Q: The target is bis(5'-nucleosyl)-tetraphosphatase [asymmetrical] from Amygdalobacter: MAREKSCGAIAFTCLNGVRYYVIVQQIDGHHGFPKGHVEGDESEIMTAMREIKEETGLEPKIMHGFRYEDSYLLPNKADTLKQVIYFLAEYSNQILVPQASEIKQIELLPYDEAYQRLEYYSLKRALHLAEHFLQTSK

The starting nanobody, numbered sequentially rather than by an antibody scheme, is: QVQLQESGGGLVQPGGSLRLSCIASGRTSSLYAMGWFRQVPGKERTFVSGINLDGGSTYYVNSVKGRFTISRDRAKNTVYLQMNSLKPEDTAVYYCAAKSPDFGKYYWGQGTQVTVSS

Modelled complex:
């Protein structure tokens, strides 16, 4: 079985007690979190950090204890398992710039708006788990 | 070291325009991003707009899209923020910021006051 693996993170910043999530819109129009394919011998975290920086300009801090996995068979490649790993990462006071070749736009959205913006239920679940993690952890 | 100097702030009526400038000096050749933040007294500094110095791509927070334009003059190491259709809620101290891998952190200007009032 062939495998494709991508890593990224649910990135957020806090301003005046409100969390804002980084939601990227890909050139093809769908919304999600910054992510990309593992290159060479990269660890999952190395891939996530590189892709976040490339797509958004951010260098966030990965939070310990959160790792969300989404795995599925590709619809038109029955022998290919797609795996996407999302970490949770916080940033503050950083310049945000989209990568023009891959990113149509970036939005900073509070939880409810971010939830509505995500089209795929697996991403809505990832966001929900991230918000829950942040509400119950210190 | 990189030093940032803002200019162009002032008092303007609602609906008016201002153009902020930020000149970078010192070891500027490795800067790869610059942008603008703003701060209202008693609140945290918030991001407004950014520009990638390599490819020129830009970002704007939703509250300023269509009204503010960030641009640069590569030859002068200067970034501009054209602010049109100004509103009272745009009143703030505006800070220029820049990022360089050589120092691993952001450089900040001292700020320039923008006041929008009738």
């Amino acid at each position: 079985m062939a495998r494709e693996k991508s890593c990224g993170a649910i990135a957020f910043t806090c301003l005046n007690g409100v969390r804002y999530y980084v939601i990227v819109q890909q050139i093809d129009g769908h919304h999600g979190f910054p992510k990309g394919h593992v290159e060479g011998d990269e660890s999952e975290i190395m891939t996530a950090m590189r892709e976040i920086k490339e797509e958004t300009g951010l260098e966030p801090k990965i939070m310990h204890g959160f790792r969300y996995e989404d795995s599925y068979l590709l619809p038109n490649k029955a022998d290919t398992l797609k795996q996407v790993i999302y970490f949770l990462a916080e940033y503050s006071n950083q310049i945000l710039v989209p990568q023009a070749s891959e990113i149509k736009q970036i939005e900073l959205l509070p939880y409810d708006e971010a939830y509505q913006r995500l089209e795929y239920y697996s991403l809505k679940r990832a966001l929900h788990l991230a918000e829950h993690f942040l509400q119950t952890s210190k | 070291q990189v030093q940032l100097q803002e200019s162009g702030g002032g008092l303007v009526q609602p609906g008016g325009s201002l153009r902020l400038s930020c000149i970078a000096s010192g070891r500027t050749s490795s800067l790869y991003a610059m942008g603008w933040f703003r701060q209202v007294p008693g609140k945290e500094r918030t991001f407004v707009s950014g520009i990638n110095l390599d490819g020129g791509s830009t970002y704007y927070v939703n509250s300023v899209k269509g009204r503010f334009t960030i641009s640069r003059d590569r030859a002068k190491n200067t970034v501009y923020l054209q602010m049109n259709s100004l509103k009272p809620e745009d009143t703030a101290v505006y800070y220029c910021a820049a990022k360089s891998p050589d120092f691993g952190k952001y450089y900040w200007g001292q700020g320039t006051q923008v006041t929008v009032s009738s």

A: All structures and binding effects here are computed, not measured.

Q: In the binder's CDR2, Asn52 packs against the target's Val97. Is binding impaired by Asn52Tyr?

A: Yes, it is predicted to be severely impaired. The variant finds no reliable pose, perhaps because a tyrosine ring needs more room than this spot offers.

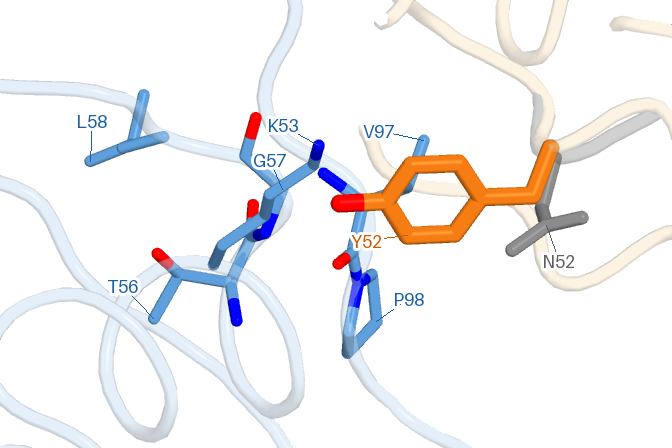
Asn52Tyr on the parent's pose near target Val97 and Pro98, with the old side chain gray, the new one orange and target residues blue. Each close-up shows one of several predicted models, with close polar atoms joined by dashes; the discussion ignores those that don't recur across predictions.

Q: Lys99, in CDR3, forms a salt bridge with the target's Glu59. After Lys99Tyr, does the nanobody bind more or less avidly?

A: Far less avidly, the predictions suggest, with no settled binding position. Tyrosine is neutral, so losing the charge pair is the likely cost.

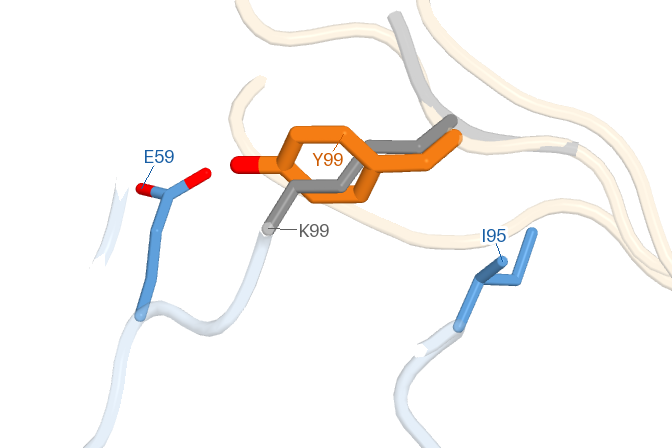
Lys99Tyr on the parent's pose, with target Glu59 and Ile95.

Q: Besides Asn52 against Val97, the binder has Thr58 grazing Pro98, and CDR3's Tyr106 packing on Gln94 and Ile95 and hydrogen-bonding to the Ile95 backbone. With Asn52Asp, Thr58Lys and Tyr106Lys together, would binding suffer?

A: Yes, predicted binding would suffer badly, and the complex becomes uncertain. Charges beside nonpolar residues may be costly, as may losing the ring, but no single edit can be blamed.

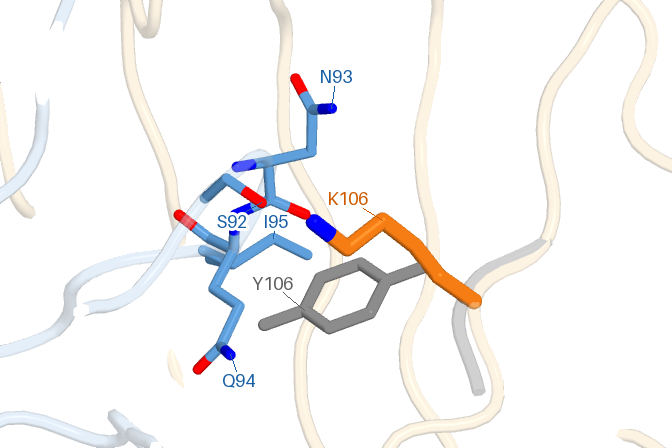
Tyr106Lys on the parent's pose, with target Asn93, Gln94 and Ile95.

Q: CDR2's Gly50 lightly brushes the target's Ile95, Leu96 and Val97. Is the Gly50Tyr variant a worse binder than the parent?

A: Yes, it is predicted to be much worse, with no dependable pose. Glycine has no side chain, and the target loop probably lies too close to admit a large one.

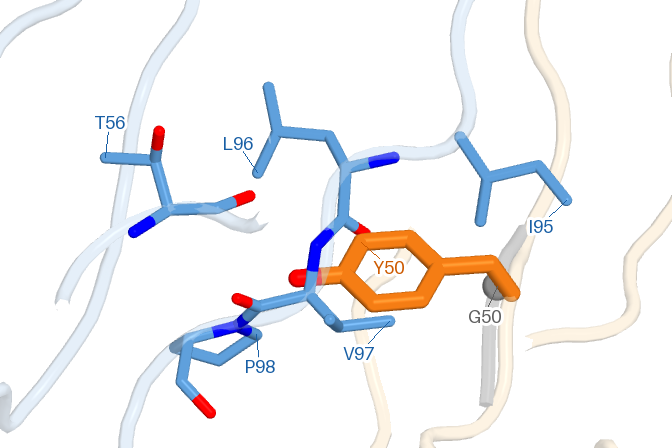
Gly50Tyr on the parent's pose, with target Ile95, Leu96 and Val97.

Q: Back to the binder's Tyr106, which rests on Gln94 and Ile95 and bonds to the latter's backbone. Is binding impaired by Tyr106Phe?

A: Yes, heavily, in the prediction, and the nanobody has no clear placement. Phenylalanine lacks only the hydroxyl, which suggests that the hydrogen bond is important.

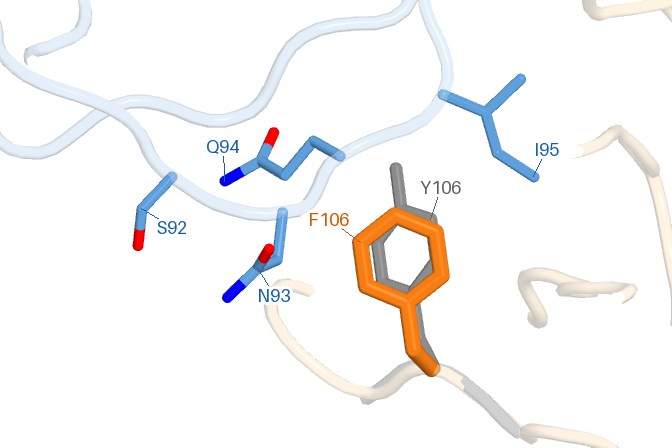
Tyr106Phe on the parent's pose, with target Gln94 and Ile95.

Q: After Gly50Glu, at the glycine skimming Ile95 through Val97, is binding more or less avid?

A: It is expected to be far less avid, again without a credible pose. Crowding would explain both this and the tyrosine result, and a charge against hydrophobic residues may add to the cost.

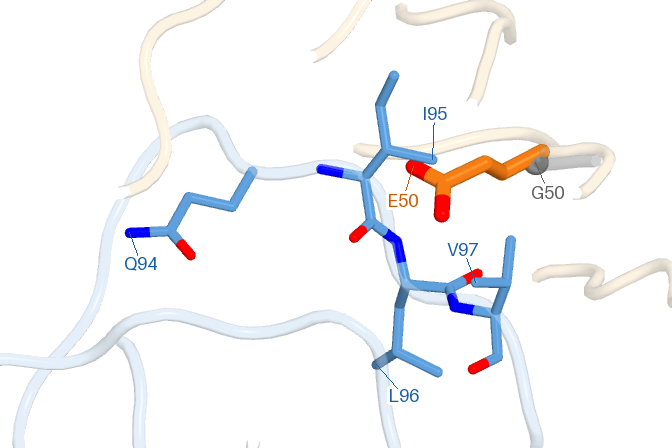
Gly50Glu on the parent's pose, with target Ile95, Leu96 and Val97.

Q: The binder's Tyr59, in CDR2, packs on the target's Leu96, Pro98 and Ile106, and hydrogen-bonds to the Ile106 backbone. If Tyr59Leu were made, would binding suffer?

A: No, predicted binding would improve greatly, and this variant becomes the parent. Leucine gives up the hydrogen bond but keeps the packing and adds Val97, so a smaller aliphatic side chain seems to fit this hydrophobic patch better. Elsewhere, the binder's Arg45 gains a hydrogen bond to Asn93 and Lys99 gains one to the Gly57 backbone, while Asn52 stops packing on Val97.

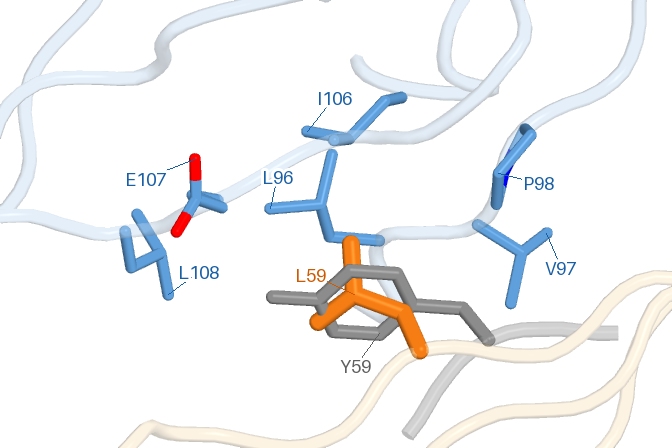
Tyr59Leu, with target Leu96, Val97, Pro98 and Ile106.

Q: The binder's Asn52 now hydrogen-bonds to the backbone of Pro98. Is the Asn52His variant worse than the parent?

A: No, it is predicted to be about equivalent, so the parent stays. Histidine trades that bond for packing on Val97, and the binder's Glu44 gains a backbone hydrogen bond with Asn16. Arg45 and Trp108 lose their contacts with Asn93, and Leu59 loses Val97. The changes may roughly cancel, and this smaller ring apparently fits where tyrosine does not.

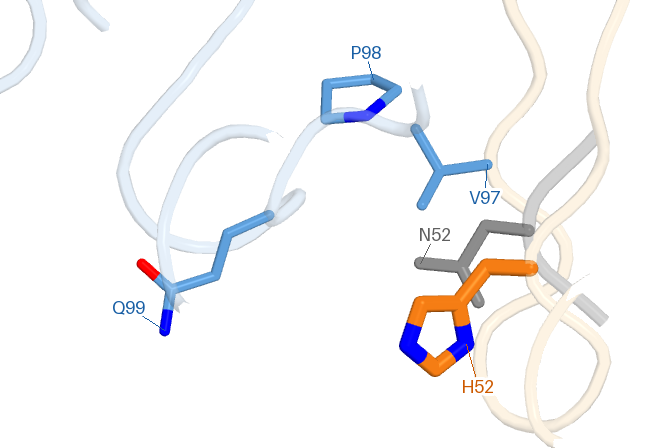
Asn52His, with target Val97, Pro98 and Gln99.

Q: In CDR2, Gly50 grazes Ile95 and Val97, Ile51 grazes Val97, and Leu59 sits on the hydrophobic patch. Is binding impaired by combining Gly50Ser, Ile51Glu and Leu59Lys?

A: Yes, the predicted loss is large, and no convincing pose emerges. Polar and charged groups plausibly suit this greasy surface poorly, though their separate effects are unknown.

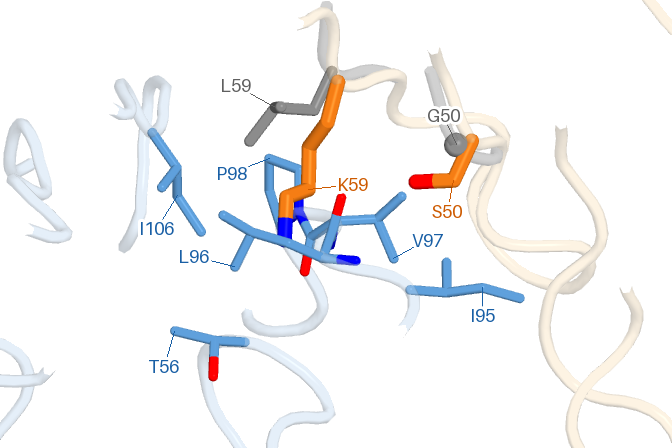
Leu59Lys and Gly50Ser on the parent's pose, with target Ile95 through Pro98 and Ile106.

Q: CDR3's Phe103 has no consistent contact with the target. After Phe103Pro, does the nanobody bind more or less avidly?

A: More avidly, by the prediction, and this becomes the parent. Proline only brushes the target's Glu59. The binder's Asn52 gains packing on Val97 and a hydrogen bond to Gln99, while Lys99 loses its bond to Gly57 and comes near the like-charged Lys53. These mixed contacts don't clearly explain the gain; proline may stiffen CDR3 in a useful shape.

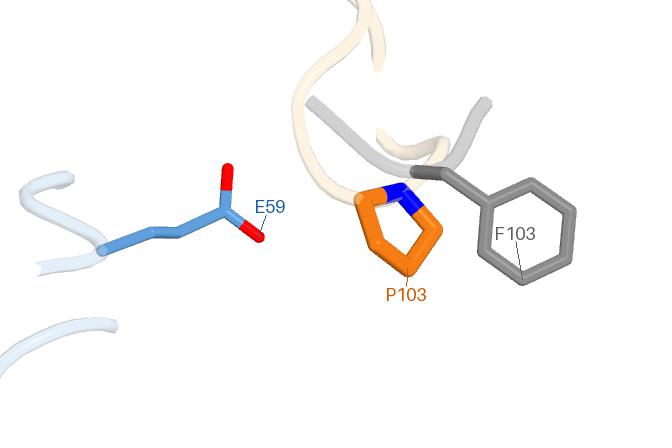
Phe103Pro, with target Glu59.

Q: Now the binder's Asn52 packs on Val97 and hydrogen-bonds to both Gln99 and the Pro98 backbone. Would binding suffer with Asn52Tyr in this parent?

A: Yes, it is predicted to suffer greatly, with no reliable pose. Since histidine is tolerated in the previous parent without the Pro98 bond, tyrosine's bulk is a likelier cause than lost hydrogen bonds alone.

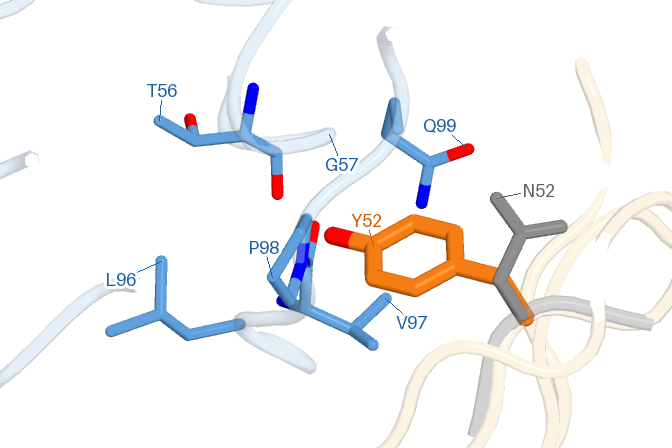
Asn52Tyr on the parent's pose, with target Val97, Pro98 and Gln99.

Q: CDR1's Tyr32 packs on Gln99, CDR2's Ser57 packs on Pro98 and bonds to its backbone, and Tyr106 still holds Gln94 and Ile95. Is a variant with Tyr32Trp, Ser57Asp and Tyr106Phe worse than the parent?

A: Yes, far worse as modelled, and its placement is uncertain. Tyr106Phe is damaging by itself in the starting design and could suffice here, so little can be said about the other edits.

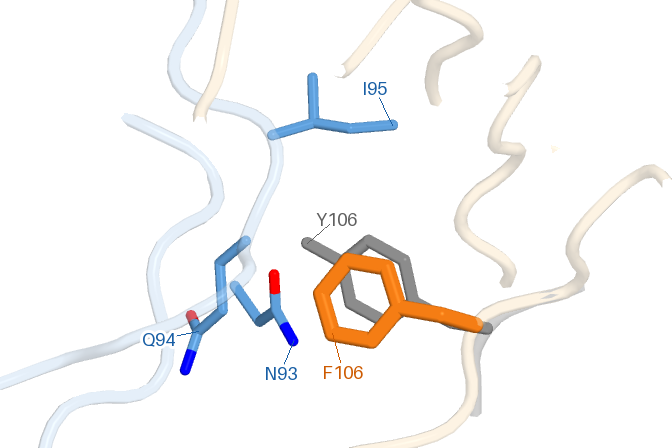
Tyr106Phe on the parent's pose, with target Asn93, Gln94 and Ile95.

Q: Is binding impaired by Tyr106Leu, at that same binder residue against Gln94 and Ile95?

A: Yes, predicted binding drops sharply, leaving no well-defined complex. Like phenylalanine, leucine cannot offer a side-chain hydrogen bond to the Ile95 backbone, so hydrophobic packing alone seems insufficient.

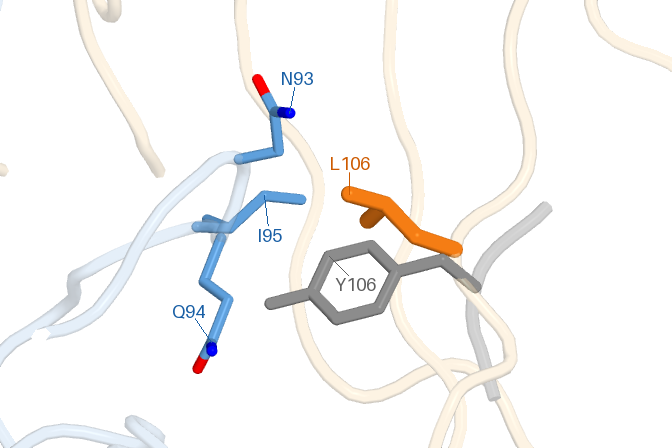
Tyr106Leu on the parent's pose, with target Gln94 and Ile95.

Q: In CDR2, Asp54 has no lasting target contact, Ser57 packs on and bonds to Pro98, and Leu59 touches Leu96, Val97, Pro98 and Ile106. After Asp54Lys, Ser57Asn and Leu59Met, is binding more or less avid?

A: More avid, the predictions indicate, and all three edits carry forward. Lys54 makes no steady contact either, and Asn57 packs on Pro98 without the hydrogen bond. Met59 keeps Leu96, Val97 and Ile106 and exchanges Pro98 for Glu107, while Asn52 loses its bond to Gln99. Flexible methionine may settle better along the target's strand, but the credit cannot be assigned to one edit.

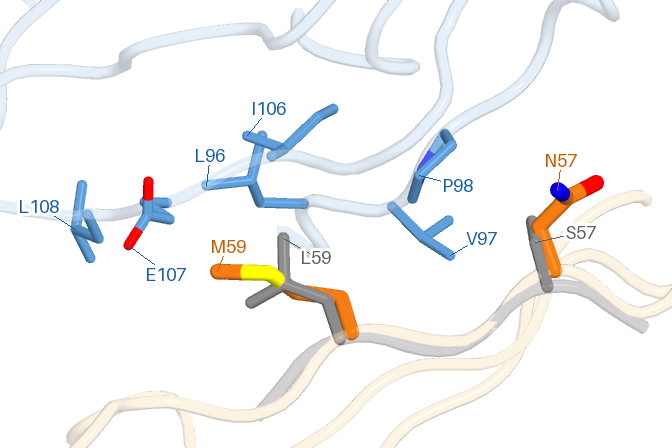
Leu59Met and Ser57Asn, with target Leu96, Val97, Pro98, Ile106 and Glu107.

Q: The binder's Asn57 packs against Pro98. If Asn57His were made, would binding suffer?

A: No, it is expected to hold about steady, and the parent is kept. Histidine also packs on Pro98, so either side chain seems able to supply this contact.

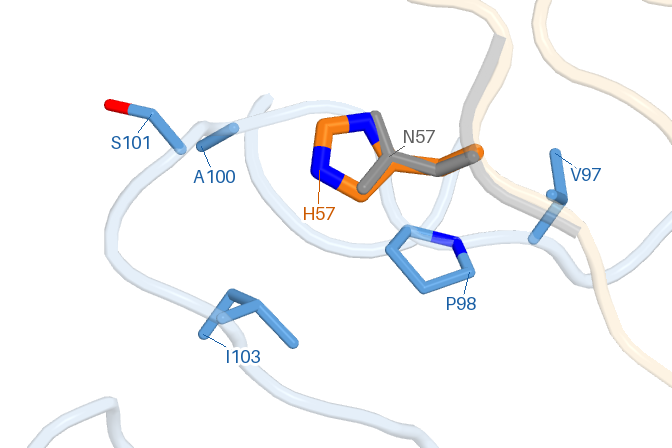
Asn57His, with target Val97, Pro98 and Ala100.

Q: Which design is best overall?

A: The one carrying Asp54Lys, Ser57Asn, Tyr59Met and Phe103Pro. It is predicted to bind far better than the start, with a confidently modelled interface: QVQLQESGGGLVQPGGSLRLSCIASGRTSSLYAMGWFRQVPGKERTFVSGINLKGGNTMYVNSVKGRFTISRDRAKNTVYLQMNSLKPEDTAVYYCAAKSPDPGKYYWGQGTQVTVSS

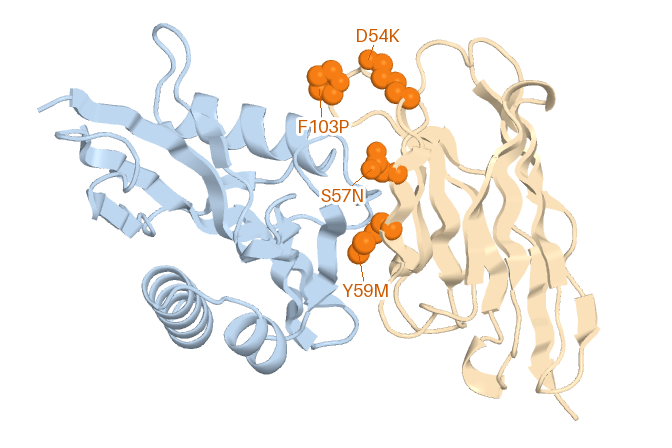
The final complex, with the target pale blue, the binder pale orange and side chains that differ from the start as orange spheres.

Q: What does this target want from a binder?

A: The predictions favor a close fit along its loop from Asn93 to Gln99 and the nearby strand at Ile106. On the binder, they favor tyrosine at 106, able to both pack and bond to the Ile95 backbone, and lysine at 99 to pair with the target's Glu59. Binder position 59 does well with an aliphatic side chain: leucine, or methionine alongside Lys54 and Asn57. Proline is preferred to phenylalanine at 103, and asparagine or histidine serves at 52 and 57.

The binder's Ala33, Phe37 and Phe47 also pack around Ile95, and Arg45 and Trp108 meet Asn93, though none of these is varied.

The predictions argue against replacing Gly50 with anything large, putting tyrosine at 52 or 99, or removing the hydroxyl at 106. New charges against the hydrophobic stretch from Ile95 to Pro98 also look unfavorable, although that evidence comes mostly from combined edits.